# Substitutions in a minibinder against nuclear receptor 2C2-associated protein

The target is nuclear receptor 2C2-associated protein from Neoptera.

Target sequence: MTCLLKEQKFECRVSSVLNKNVKSYGKQFMFDDDGETCWNSDSGSPQWVLISFPQEVDLSSIEIQFQGGFAGQKSHVEAGADSKSLEKVQDIYPEDINTTQLFKLNSVIKAKVFKIVFESSTDFFGRIIIYKLSLIS

Starting binder: GKSAKEEEEEEKELEAMFRQLLRKMKKLAKDGKNQKVGFILVQEDFSKLIKSPAFKRKGFLPFYEALLRQ

In silico complex, binder last:
Amino acid sequence: MTCLLKEQKFECRVSSVLNKNVKSYGKQFMFDDDGETCWNSDSGSPQWVLISFPQEVDLSSIEIQFQGGFAGQKSHVEAGADSKSLEKVQDIYPEDINTTQLFKLNSVIKAKVFKIVFESSTDFFGRIIIYKLSLIS
Amino acid sequence: GKSAKEEEEEEKELEAMFRQLLRKMKKLAKDGKNQKVGFILVQEDFSKLIKSPAFKRKGFLPFYEALLRQ
């Protein structure tokens, strides 16, 4: 079991940041191992996180820790060679809880780019709050 | 403007938003950390709800209905 985001270089993009305040609410707070900091999206649906690796990796599962009240609902995972050629590989259905959730993929997906799309949120305004995101090979 | 059906729908939505706000407050109160941003958002949402046209028509009635449905 390998934590891809701790062992490899990657780039991350997100759909939005609350009030565009990247310094306080930016994507970096999903990867800093600080349970006090988090990415906060702006309002609206869908919201998403996109992860790019310099080479293909094998993805077996995803771990996400949301803030309850601002969790993904109907969601899915996309994968592909670049951000313009992504295809849906699996639906996921997060629960509205504060603890880390594990989403095991039906098969190992080999790709360079992965996107997690939160089609809706448990928040009426569509906002998503994530304390930690891990991609596991 | 608005029809009675549109106003009724707005008032039902207001109740639903108050119900969700109350549920968020419970989840934030049970979380032992990282509550600051969540509470700020809930406070801002509440402020917006009490300024809405539906709230001006109904006052706190949808909020009391949301409390009763907990």

All structures and binding outcomes here are predictions, with no measurements behind them.

## Round 1

The binder receives K27->A + L28->Y + V37->A. Its K27 touches target G68 and hydrogen-bonds to the D96 backbone, L28 meets target Q67, and V37 rests on target Y25. The variant should bind more tightly than the starting design and becomes the best design so far.

The binder shifts: A27 makes no lasting contact, Y28 hydrogen-bonds to the target's G68 backbone, and A37 meets target I129. Binder Q35 and the G38 backbone gain hydrogen bonds to target Q67. The new bonds may outweigh packing lost elsewhere, though no substitution can be credited alone.

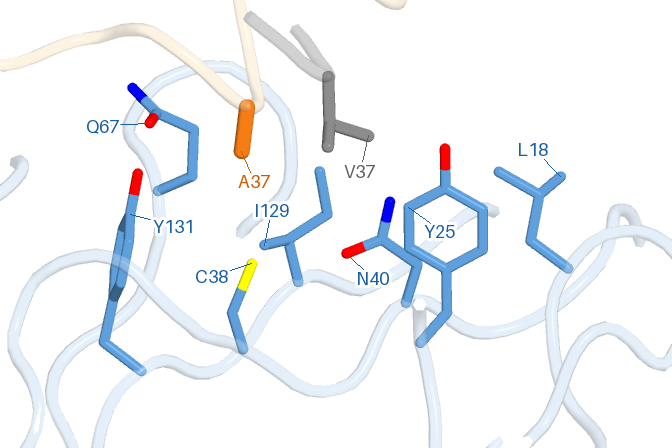
V37->A (old side chain gray, new orange) is shown with target residues in blue, including Y25 and I129. These views use one predicted model apiece and draw its polar contacts as dashes; the discussion ignores those that don't recur across predictions.

## Round 2

N34->H + L41->Y alters a loop residue that grazes target E36, N98 and Y131, and a helix 2 leucine lying against target F70, R127 and I129. Calculations indicate that the pair strongly disfavors complex formation, and it is dropped. No reliable pose emerges. The larger tyrosine may not fit the leucine's site, but H34 could also be responsible.

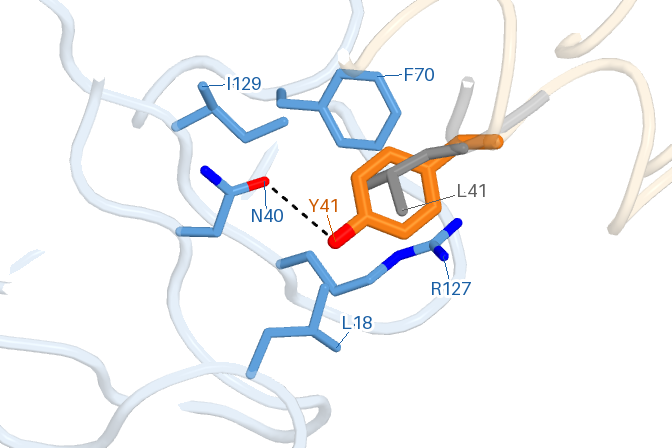
L41->Y is shown with target F70, R127 and I129.

## Round 3

Q35->H + D45->E replaces the glutamine bonded to target Q67 and a helix 2 aspartate salt-bridged to target R127. The predicted effect on binding is highly unfavorable, so neither is kept. The binder cannot be placed with confidence. Since glutamate preserves the charge, altered reach or loss of the glutamine's bond are plausible causes.

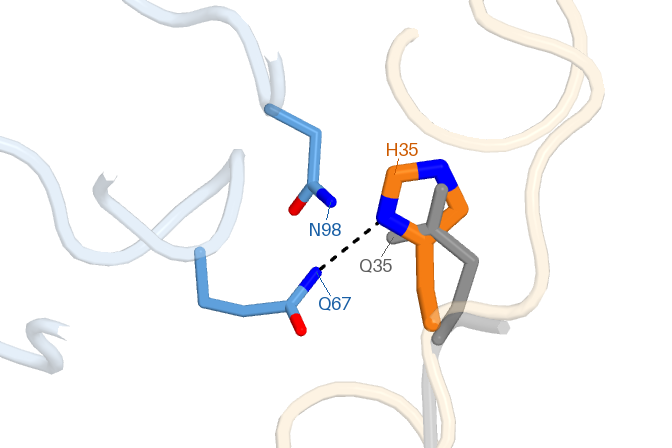
Q35->H is shown with target Q67 and N98.

## Round 4

E13->K + M17->L falls in helix 1, where E13 has no persistent contact and M17 lies against target F124 and F125. The pair leaves the modelled hold tighter than in the best design so far, and both are carried forward.

L17 retains both phenylalanine contacts, K13 grazes target F124, and binder D45 now touches target F125. Leucine may suit the aromatic patch by being hydrophobic but less flexible than methionine, although the charge reversal could contribute.

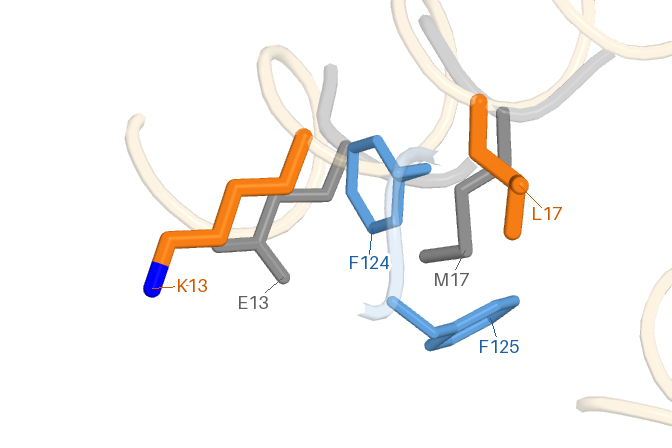
M17->L and E13->K are shown with target F124 and F125.

## Round 5

Y28->F + Q35->Y changes the residues hydrogen-bonded to the target's G68 backbone and Q67. The variant is predicted to be a worse binder than the best design so far and is set aside.

F28 only brushes target Q67 and G68, while Y35 lies against target Q67, N98 and Y131. Binder A37 loses its packing and G38 its hydrogen bond. The added aromatic contact apparently cannot replace the polar network.

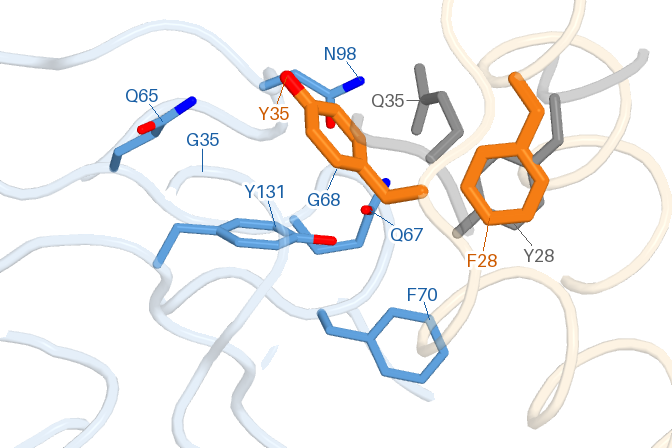
Q35->Y and Y28->F are shown with target Q67, G68, N98 and Y131.

## Round 6

Y28->L + G38->V replaces the tyrosine bonded to target G68 and the helix 2 glycine whose backbone bonds to target Q67. Binding is expected to be weaker than for the best design so far, which stands.

The binder shifts, with L28 grazing target Q67 and V38 resting against target Q67 and I129. Both bonds disappear, as do those from binder K24, N34 and Q35. Valine's bulk may prevent the close approach that glycine allows.

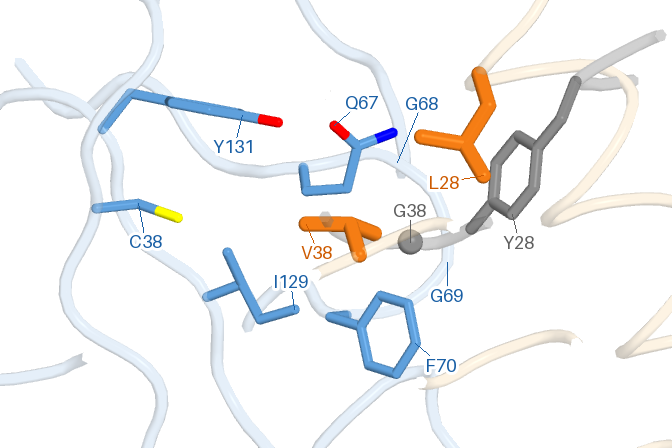
G38->V and Y28->L are shown with target Q67, G68 and I129.

## Round 7

A16->F + L17->M + D45->F surrounds the target's aromatic patch: A16 grazes target F124, L17 covers target F124 and F125, and D45 contacts target F125 and R127. The variant should bind far less tightly than the best design so far and is discarded. No dependable pose results. Phenylalanine cannot form the aspartate's salt bridge, and the added rings may crowd the patch.

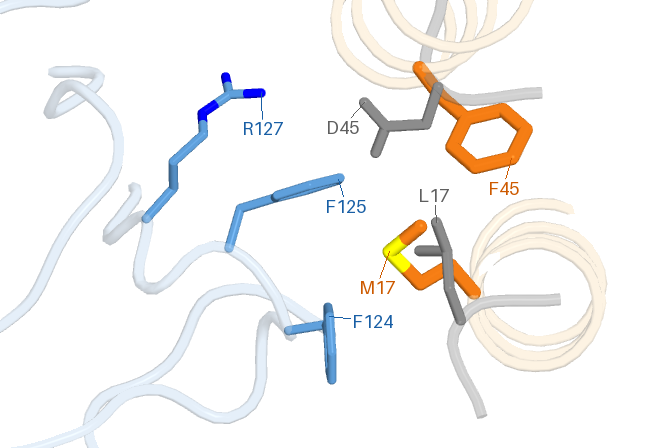
D45->F and L17->M are shown with target F124, F125 and R127.

## Round 8

K24->E + N34->D replaces a helix 1 lysine that bonds to the target's G69 backbone and pairs with D123, and an asparagine whose backbone bonds to target N98 and Y131. Calculations indicate that complex formation is strongly disfavored, and neither is retained. The pose is uncertain, but repulsion between binder E24 and target D123 may contribute.

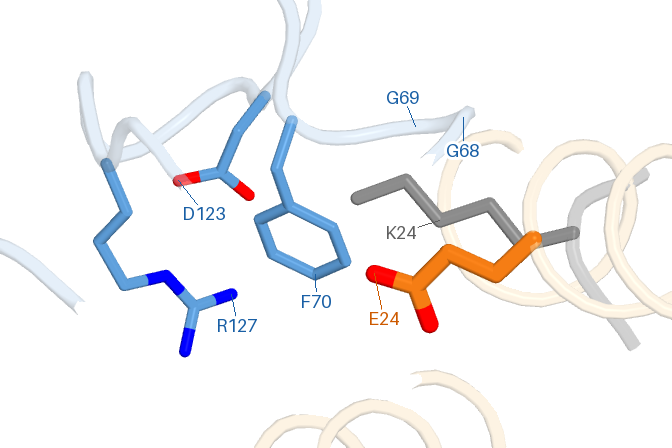
K24->E is shown with target G69, D123 and R127.

## Round 9

N34->M + Q35->T alters the binder loop that hydrogen-bonds to target N98, Y131 and Q67. The computed effect on binding is very unfavorable, and the pair is dropped.

In a shifted pose, M34 meets target Q67 and T35 meets target C38 and Y131. Binder Y28 and G38 also lose their hydrogen bonds, suggesting that the loop helps position both flanking helices.

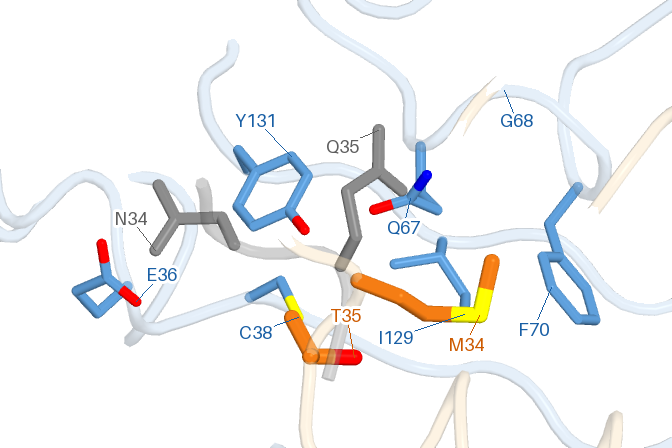
N34->M and Q35->T are shown with target C38, Q67 and Y131, with the old binder overlaid on the new pose.

## Round 10

Y28->H + Q35->L again changes the hydrogen-bond partners of target G68 and Q67. It leaves the predicted hold much looser, so the best design so far is unchanged. No trustworthy pose is found. Leucine's side chain cannot hydrogen-bond, and histidine may be too short to stand in for tyrosine.

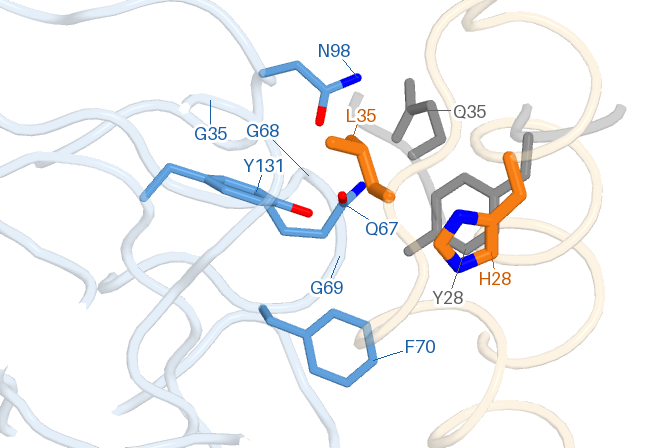
Y28->H and Q35->L are shown with target Q67, G68 and N98.

## Round 11

L14->A + F63->E changes residues in helices 1 and 4 that have no lasting target contact. The variant is predicted to be a better binder than the best design so far and replaces it. Neither new residue engages the target, so the contacts do not explain the gain.

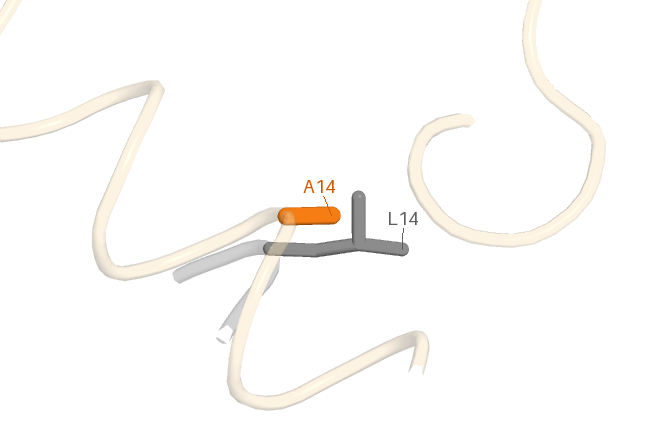
L14->A is shown, with no target residue close enough to draw.

## Round 12

S47->A + R69->A removes polar side chains from helices 2 and 4, neither in steady contact with the target. Expected binding is about on par with the best design so far, and the pair is not adopted. The alanines also lack contacts, which probably accounts for the similar result.

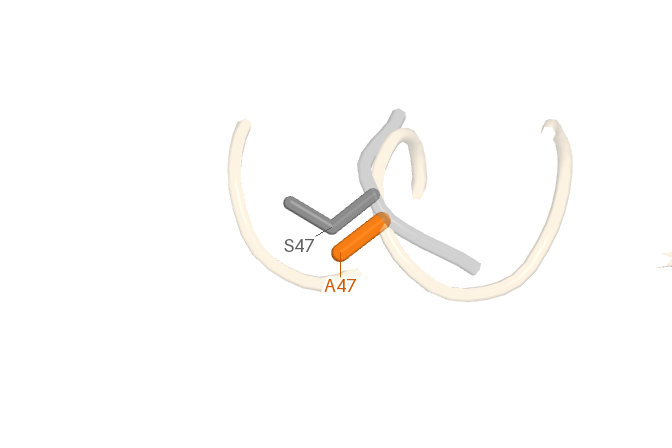
S47->A is shown, with no target residue in range.

## Round 13

K24->N + L41->Q replaces the lysine contacting target G69, F70 and D123, and the leucine against target L18, F70 and R127. The variant should bind much less tightly than the best design so far and is rejected.

N24 merely brushes target G69, and Q41 keeps only target F70. The likely costs are the lysine's salt bridge and hydrogen bond, together with reduced hydrophobic packing.

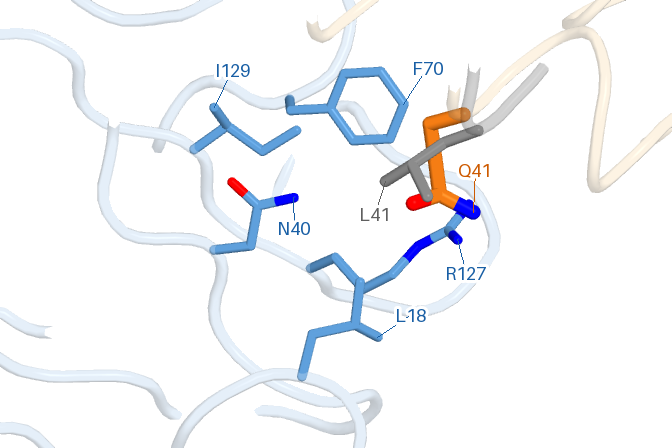
L41->Q is shown with target L18, F70 and R127.

## Round 14

K24->W + N34->H removes the lysine paired with target D123 and the asparagine whose backbone bonds to target N98. Calculations indicate that this greatly disfavors complex formation, and neither is kept.

W24 touches target F70 and bonds to the G68 backbone, while binder Y28 loses its bond there and H34 has no stable contact. The tryptophan's contacts seemingly cannot offset the lost salt bridge and hydrogen bonds.

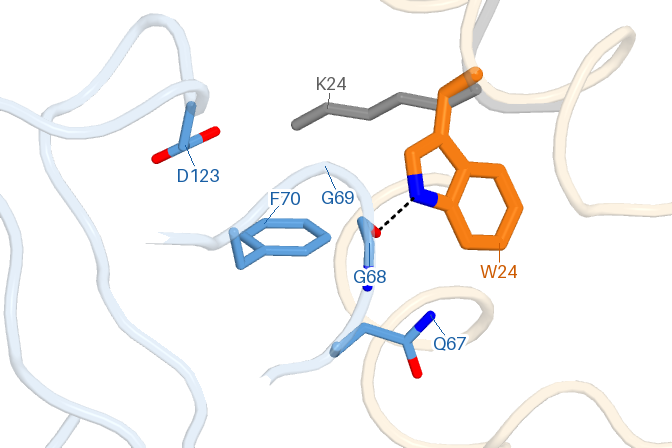
K24->W is shown with target G68, F70 and D123.

## Round 15

In L17->M + L22->R + A37->V, the outgoing L17 covers target F124 and F125, L22 has no regular contact, and A37 touches target I129. The predicted effect on binding is unfavorable, and the set is dropped.

M17 keeps the aromatic contacts, R22 gains none, and V37 meets target C38 instead. Binder G38 loses its bond to target Q67, and L41 its contact with target R127. Valine may displace helix 2, though its effect is not isolated.

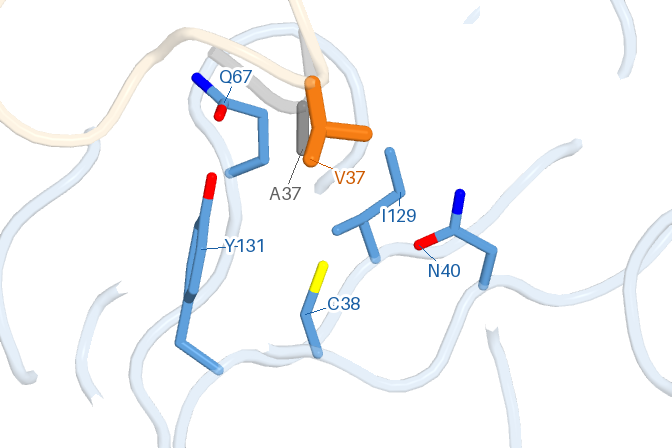
A37->V is shown with target C38, Q67 and I129.

## Round 16

K26->R + L67->V alters helix 1 and helix 4 residues without sustained target contacts. It leaves the modelled hold about as it was, and the best design so far stands. Both new residues resemble the old and gain no contacts, which may explain why little changes.

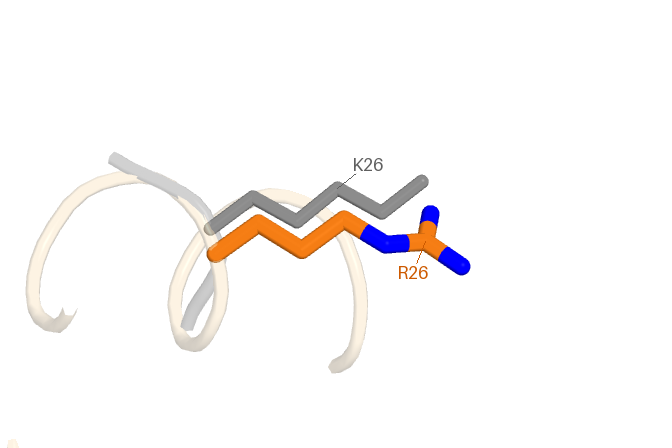
K26->R is shown, with no target residue near enough to draw.

## Final design and target preferences

The best design overall combines rounds 1, 4 and 11. It has a confidently modelled interface and is predicted to bind far better than the start.

Final binder: GKSAKEEEEEEKKAEALFRQLLRKMKAYAKDGKNQKAGFILVQEDFSKLIKSPAFKRKGFLPEYEALLRQ

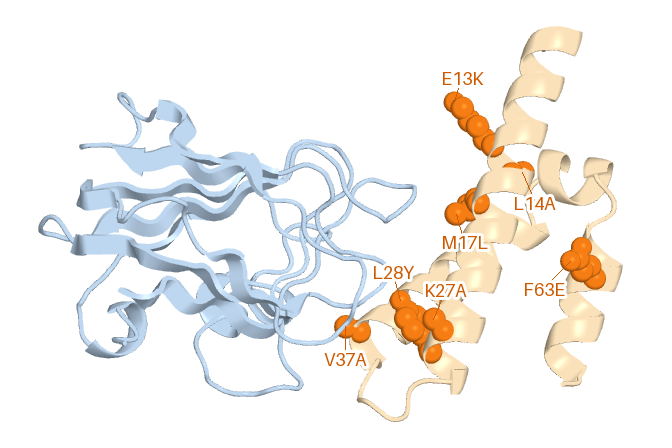
The final complex shows the target in pale blue, the binder in pale orange and side chains that differ from the start as orange spheres.

The predictions favor leucine at binder position 17, against target F124 and F125, and at 41, against target L18, F70 and R127. They favor lysine at 24 and aspartate at 45, opposite target D123 and R127. Hydrogen bonds complete the interface: binder Y28 to target G68, Q35 to target Q67, the N34 backbone to target N98, and the never-varied Q20 to the target's T122 and F124 backbone. Small residues, A37 and G38, appear to let helix 2 approach target I129 and Q67.

Variants that remove the salt-bridging charges, replace Y28, N34, Q35 or L41, or enlarge positions 37 and 38 are predicted to bind worse. Because the substitutions come in groups, each single-position preference remains an inference.